Target, a DUF371 domain-containing protein from a Candidatus Bathyarchaeota archaeon: MSFSVKFSARGHPNVKSTHRTTFMTTREEGLSTRGDCVIVVGAEMGLRDIPDEAKRLAREEDTRILFRLTVGDVVFEARGHGHPGLEYTDPVDMVARRSSYTCGRTLMIGSDKTSTEIPTEIIESLRDPGTIARIELIFEK

Starting minibinder: PSEKVVKAAKKAIKILVKKKKPDLSQKDRNEMVERTAAAKTVKKAKEVIDRYLEIDNEDVALIESEVRKALQ

Modelled complex:
């Protein structure tokens, strides 16, 4: 069983993409001190906006969760999994975590990549506020 | 919040900021301490700190160690 959610976000000049244990998206338009972990801004969705079917899948530990980010022709993918503690209640942020910490902002735990593994070509493009990032979340059992 | 809880929050946050975001402004550090000390539970304290620092498992253990005892 598979469920897909798609949305867009934008770049920001303060994206650094240097955080060793997370990466994240935000609906916020600005970015000041969180550029190490926030990779896109102005996202069309926070976790609260995710459809209920995807939220139910995310609460199962054996659900695989794929984060796919596309900028132009270049693709970044990170894979983690669900957990019963994934509440999906935050209206603004989504956080992919290498760790197992769960809260209302946590998209997935056990992520195989963090902001440090995003290709440099993508990060350079994301520093342009005119850059459109296309994001797909895939929930698969 | 009690002076005991404020001290515990300051200690945990000082360690975490030095490790994770040493450039964080003093205003943000003070705000984080204030909100953490006002949290009624360790769960809420973790959520406060996570919004500033994006905590991992080692950070969770530190927060639980310093803050849970003070909240009892």
């Amino acid at each position: 069983m598979s469920f897909s959610v798609k949305f867009s976000a934008r770049g920001h000049p303060n994206v650094k993409s240097t955080h060793r244990t997370t990466f994240m998206t935000t609906r916020e338009e600005g970015l000041s001190t969180r550029g190490d972990c926030v990779i896109v801004v102005g996202a069309e969705m926070g976790l609260r906006d995710i459809p209920d079917e995807a939220k139910r899948l995310a609460r199962e530990e054996d659900t695989r969760i794929l984060f796919r980010l596309t900028v132009g022709d270049v693709v970044f993918e990170a894979r983690g999994h669900g957990h019963p503690g994934l509440e999906y209640t935050d209206p603004v942020d989504m956080v992919a975590r290498r760790s197992s910490y769960t809260c209302g902002r946590t998209l997935m735990i056990g992520s195989d990549k963090t902001s440090t593994e995003i290709p440099t070509e993508i990060i350079e493009s994301l520093r342009d506020p005119g850059t459109i990032a296309r994001i797909e979340l895939i929930f698969e059992k | 919040p009690s002076e005991k809880v404020v001290k515990a929050a300051k200690k945990a946050i000082k360690i975490l900021v030095k490790k994770k975001k040493p450039d964080l402004s003093q205003k943000d550090r003070n705000e984080m301490v204030e909100r953490t000390a006002a949290a009624k539970t360790v769960k809420k304290a973790k959520e406060v700190i996570d919004r500033y620092l994006e905590i991992d498992n080692e950070d969770v253990a530190l927060i639980e160690s310093e803050v849970r005892k003070a909240l009892q």

The target site comprised strand residues Thr22, Met24, Val95 and Arg97 and surrounding loops, including His19, Arg34, Cys37, Glu87, Ser99 to Tyr101 and Arg105. The binder faced it with helix 3, the following loop and the start of helix 4. All structures and binding outcomes here were computed by a model, not measured. Each mutant was made from the best design so far, the incumbent, and compared with it. Edited residues are always the binder's, and their contact partners the target's.

The first mutant combined E47W and R51H in helix 3. Glu47 had grazed target Tyr101, while Arg51 formed a salt bridge with Asp90 and lay against the like-charged Arg105. The modelled interaction became much weaker. No reliable pose emerged, leaving the edits' separate effects unknown.

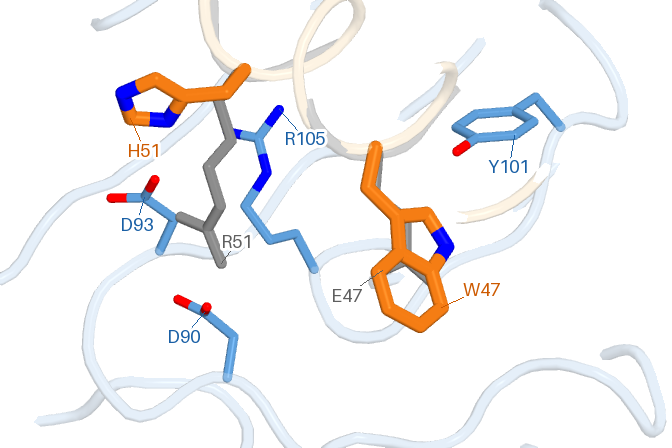
R51H and E47W overlaid on the earlier pose near target Asp90, Tyr101 and Arg105, with old side chains gray, new ones orange and target residues blue. Here and below, any dashes link polar atoms that lie close in one sampled model; the description keeps to bonds found in a majority of the models.

D56L and N57Y altered loop residue Asp56, which brushed target Ser99, and Asn57 of helix 4, which hydrogen-bonded to Ser100, including its backbone. The modelled interaction weakened sharply, and the binder could not be placed with confidence. A tyrosine ring may have been too bulky to reproduce those hydrogen bonds.

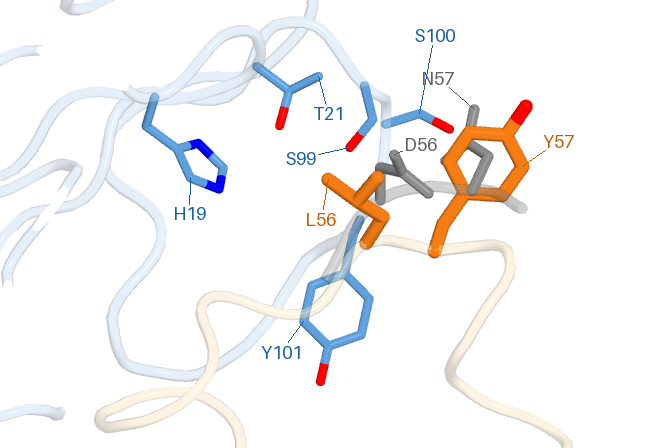
N57Y and D56L beside target Ser99, Ser100 and Tyr101.

D50W was paired with I55E. Asp50, in helix 3, formed salt bridges with target Arg97 and Arg105 and a backbone hydrogen bond with Arg105. Loop residue Ile55 made a backbone hydrogen bond with Arg97, and both rested on Tyr101. A far weaker modelled interaction followed, without a dependable pose. Plausibly, tryptophan left the arginines without their counter-charge while glutamate gave the tyrosine a poorer packing partner.

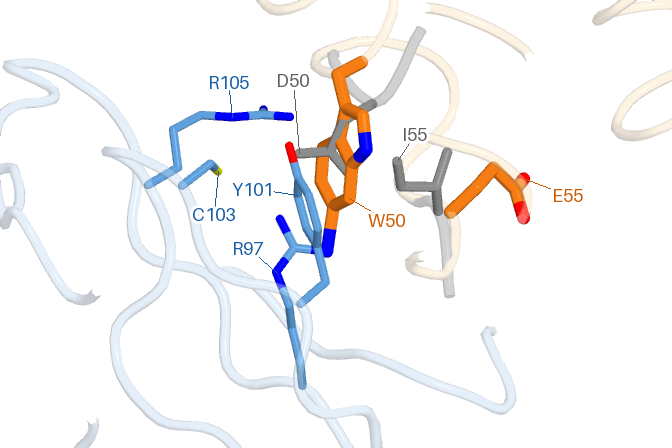
D50W and I55E among target Arg97, Tyr101 and Arg105.

K46F and R51Y placed aromatic rings in helix 3, where Lys46 had packed against target Tyr101 and Arg51 had paired with Asp90. The modelled interaction was much weaker. With no trustworthy pose, neither ring could be singled out as the cause.

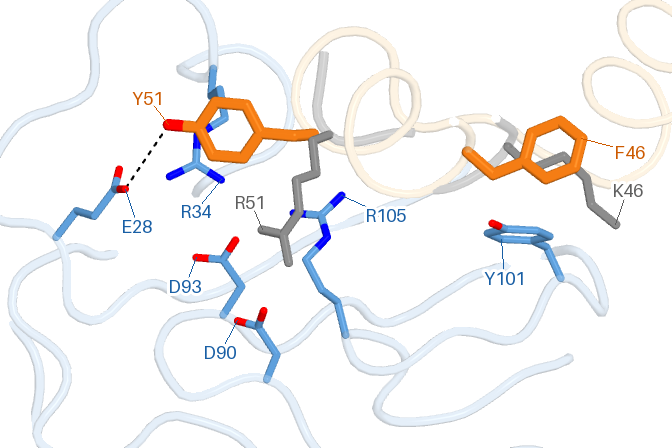
R51Y and K46F near target Arg34, Asp90, Tyr101 and Arg105.

K43G and D50Y replaced the helix 3 partners of target Glu87 and of the Arg97 and Arg105 pair, respectively. The modelled interaction fell steeply and the pose became uncertain. Neither new residue could form salt bridges, and glycine may also have loosened the helix.

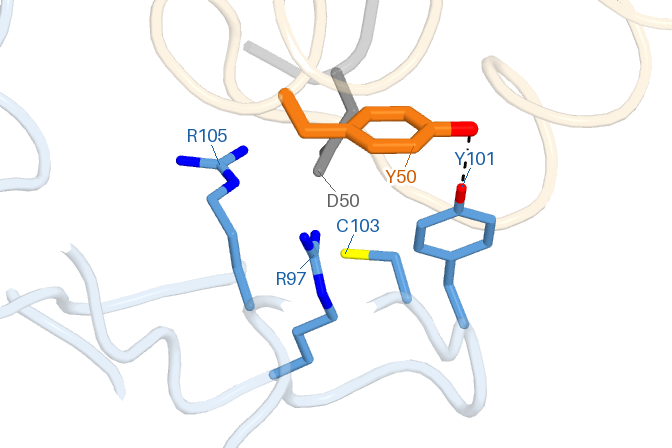
D50Y facing target Arg97, Tyr101 and Arg105.

D50M came with E54T. Like Asp50, loop residue Glu54 had formed a salt bridge with target Arg105, and it also touched Cys37. This mutant had a far weaker modelled interaction and no settled pose. Removing both carboxylates from a positively charged patch was a likely reason.

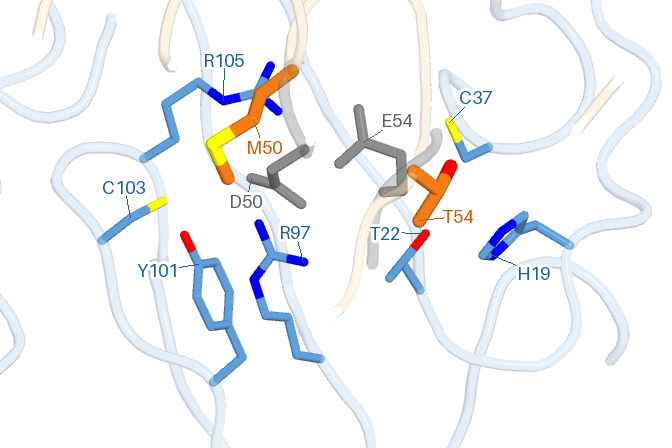
E54T and D50M near target Cys37, Arg97 and Arg105.

K21F and D56E changed two loop residues at the margin: Lys21 skimmed target Thr33 and Asp36, and Asp56 skimmed Ser99. The modelled interaction dropped greatly, with no credible pose. Such faint original contacts did not explain the loss.

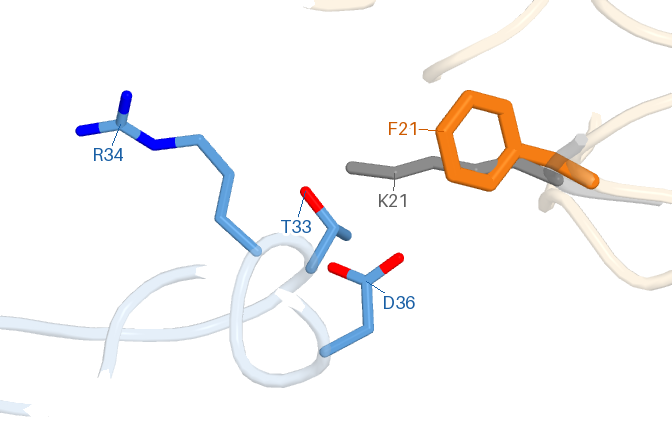
K21F overlaid on the earlier pose beside target Thr33, Arg34 and Asp36.

D50W was next combined with D56Q, changing the aspartate that engaged target Arg97 and Arg105 and the one bordering Ser99. The modelled interaction was again much weaker, and the placement unreliable. Because Ile55 was intact this time, suspicion fell more heavily on the loss of Asp50.

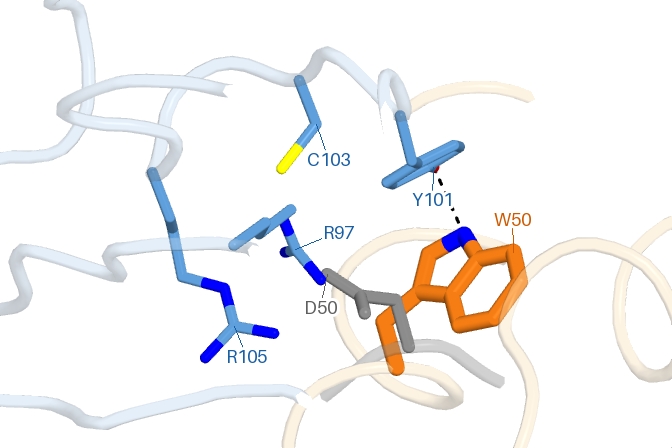
D50W with target Arg97, Tyr101 and Arg105.

D50E and L53N, both in helix 3, lengthened the acid facing target Arg97 and Arg105 and replaced a leucine that lightly touched His19. The modelled interaction weakened greatly, and no pose was convincing. Charge had been conserved, so aspartate's shorter reach may have mattered, although L53N could also have contributed.

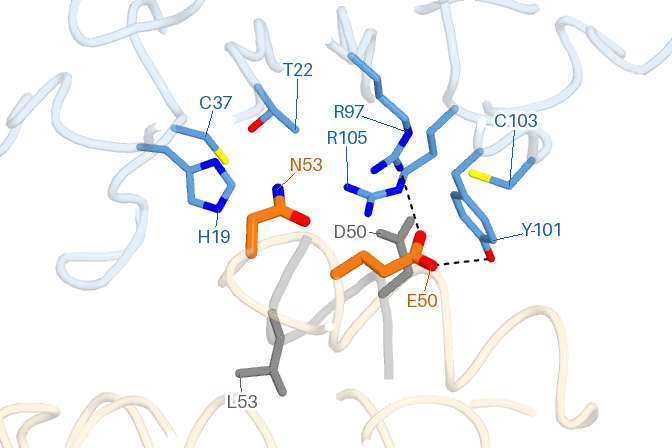
D50E and L53N near target His19, Arg97 and Arg105.

A38S changed a helix 2 residue with no lasting target contact, and N57D changed the asparagine hydrogen-bonded to target Ser100. The modelled interaction grew stronger, and this mutant became the incumbent. Asp57 retained the hydrogen bonds and packed against Ser99 and Ser100, while binder Glu54 gained contact with target His19. Ser38 stayed out of the interface, making N57D the likelier contributor, perhaps because a carboxylate accepts hydrogen bonds well and keeps asparagine's size.

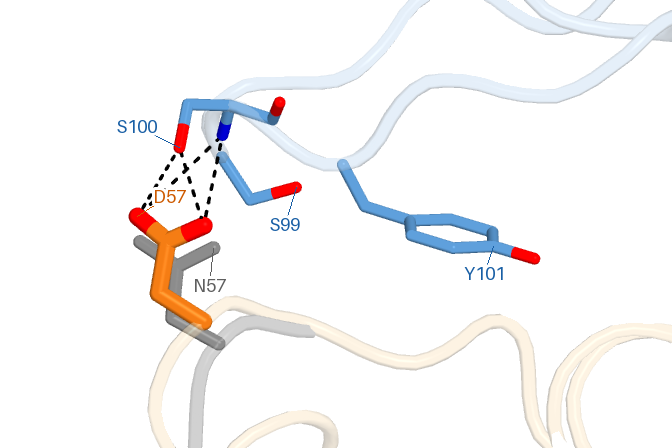
N57D beside target Ser99, Ser100 and Tyr101.

On this background, K43E reversed the charge paired with target Glu87, and D57E extended the side chain lying on Ser99 and Ser100. The modelled interaction became far weaker. Glu57 preserved aspartate's contacts, but Glu43 made no steady ones, suggesting that the lost salt bridge, and possibly repulsion from Glu87, was responsible.

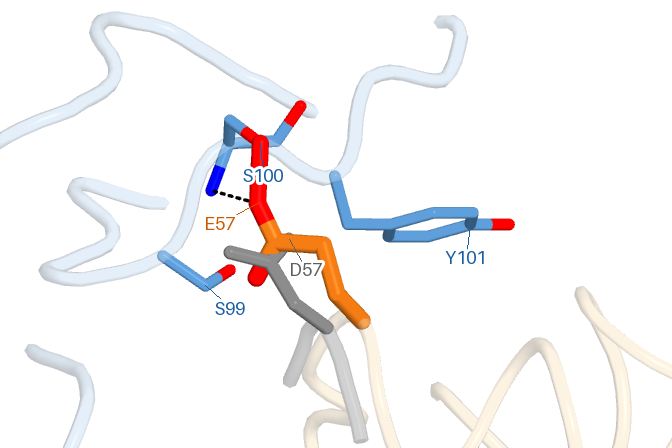
D57E with target Ser99, Ser100 and Tyr101.

E54D and D56E exchanged acid lengths in the loop. Glu54 had touched target His19 and Cys37 and paired with Arg105, while Asp56 grazed Thr21 and Ser99. The result was a much weaker modelled interaction. Asp54 kept Cys37 and Arg105 but lost His19, and binder Asp57 no longer packed on Ser100. Glu56 gained packing and a hydrogen bond with Thr21, which may have drawn the loop away from a better fit.

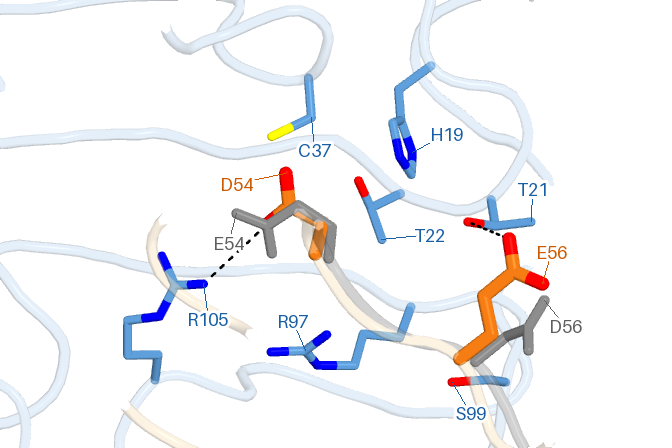
E54D and D56E near target His19, Thr21, Cys37 and Arg105.

K46R and D50E conserved charge at Lys46, now only brushing target Tyr101, and at Asp50, the partner of Arg97 and Arg105. The modelled interaction weakened severely, leaving no reliable pose. This second loss with Glu50 supported a need for aspartate's geometry as well as its charge.

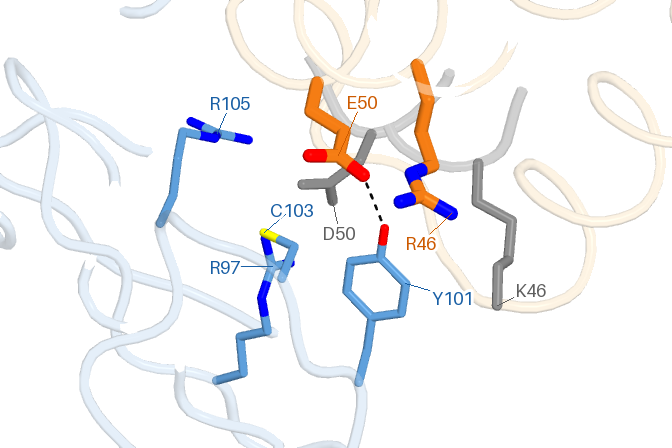
D50E and K46R around target Arg97, Tyr101 and Arg105.

K21V and K43F replaced lysines that, in this incumbent, formed salt bridges with target Asp36 and Glu87, respectively. The modelled interaction was far weaker. Neither hydrophobic replacement found a steady contact, so the mutant apparently gave up charge pairing for nothing in return.

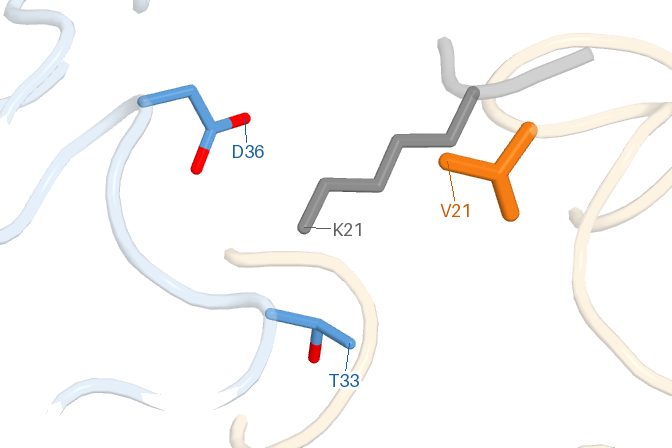
K21V near target Thr33 and Asp36.

K21H and D50I altered the lysine paired with target Asp36 and the aspartate paired with Arg97 and Arg105. A large fall in the modelled interaction followed, and the binder had no well-defined placement. Isoleucine could not balance the arginines, consistent with the other neutral replacements of Asp50.

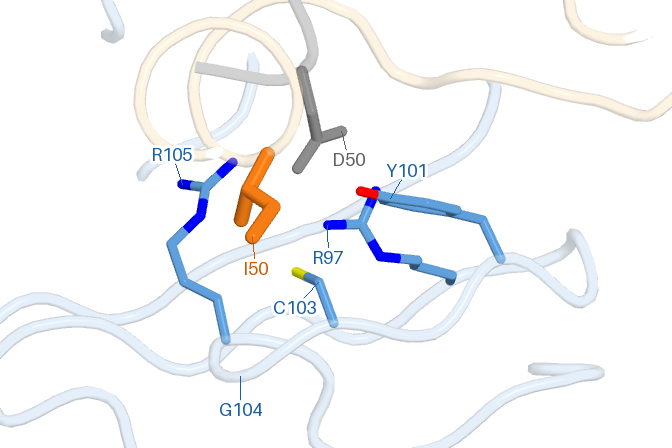
D50I overlaid on the earlier pose among target Arg97, Tyr101 and Arg105.

R51Y was then combined with E54M. Arg51 had formed salt bridges with target Asp90 and Asp93 while lying close to Arg105, and Glu54 had paired with Arg105 and touched His19 and Cys37. The modelled interaction strengthened, and the mutant took over as incumbent. Tyr51 packed on Arg34, and Met54 reached Thr22, Met24 and Val95 as well as His19 and Cys37. Both residues' former salt bridges disappeared, as did that between binder Lys21 and target Asp36.

Flexible, nonpolar methionine probably filled a partly hydrophobic patch that the acids and the short threonine could not, while tyrosine may have relieved repulsion from Arg105. Neither edit was tested alone, and R51Y had earlier accompanied a large loss alongside K46F.

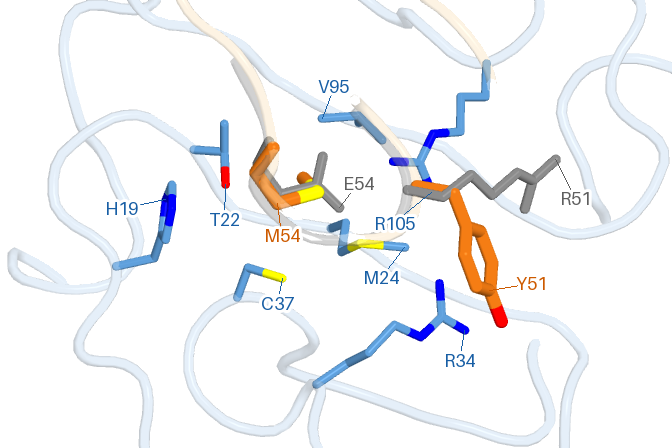
E54M and R51Y with target His19, Thr22, Met24, Arg34, Cys37 and Val95.

T36I changed a helix 2 residue without steady target contacts, and K46M changed the lysine again packed against target Tyr101. The modelled interaction became weaker. Met46 still lay on Tyr101 and Ile36 made no lasting contact, so the contacts offered no explanation.

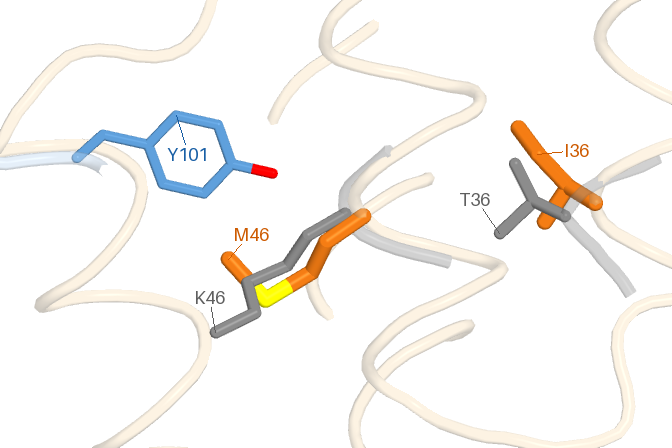
K46M and T36I, with target Tyr101.

K46A and D57Q replaced the lysine on target Tyr101 and the aspartate held against Ser99 and Ser100. The modelled interaction weakened. Ala46 scarcely reached Tyr101, and Gln57 only brushed Ser100 and Tyr101, without the hydrogen bonds. A new contact between binder Glu47 and target Cys103 apparently did not compensate for this looser hold on the loop.

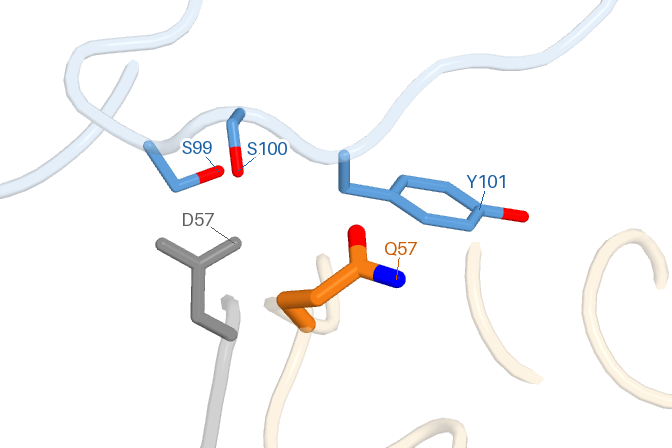
D57Q beside target Ser99, Ser100 and Tyr101.

Y51E and D57S changed the tyrosine resting on target Arg34 and the aspartate hydrogen-bonded to Ser100. The modelled interaction was much weaker, and the binder adopted a different pose. Glu51 now packed on Tyr101 and made a backbone hydrogen bond with Arg97, whereas Ser57 merely grazed Asp36. Losing both original contacts may have allowed the shift.

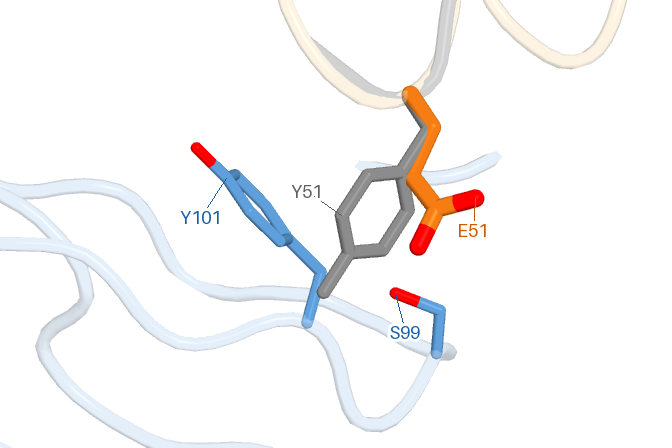
Y51E near target Ser99 and Tyr101, with the old binder overlaid on the new pose.

The best design overall carried A38S, R51Y, E54M and N57D. Its modelled interaction was far stronger than that of the starting binder, and its interface was predicted with confidence.

Final sequence: PSEKVVKAAKKAIKILVKKKKPDLSQKDRNEMVERTASAKTVKKAKEVIDYYLMIDDEDVALIESEVRKALQ

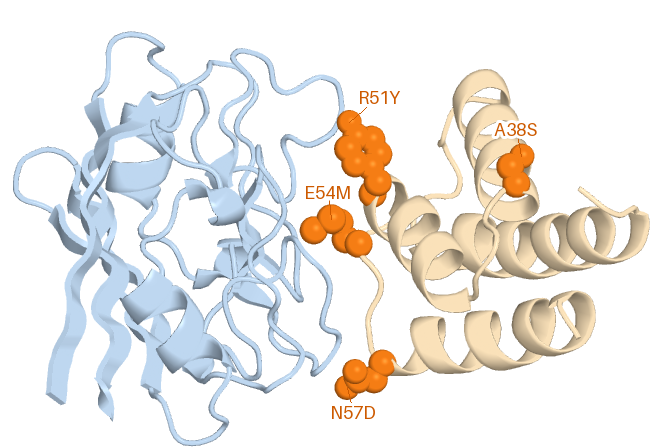
The final complex, with the target pale blue, the binder pale orange and side chains that differ from the start as orange spheres.

The predictions favored a binder with aspartate at position 50, engaging target Arg97 and Arg105. Every mutant that replaced it, even with glutamate, lacked a reliable pose. They also favored a short acid at 57 for hydrogen bonding to target Ser100, lysine at 43 opposite Glu87, and methionine at 54 across His19, Thr22, Met24, Cys37 and Val95, together with tyrosine at 51 against Arg34. Binder Lys46, Ile55 and Val60 supplied aliphatic packing around target Tyr101, and the Ile55 backbone bonded to Arg97.

The predictions disfavored removing or reversing the charge at 43, shortening the side chain at 54, and placing tyrosine, glutamine or serine at 57. No replacement of Lys21, Lys46 or Asp56 accompanied a gain. Because all edits came in pairs, these preferences remained inferences, best supported where different combinations agreed, as at Asp50.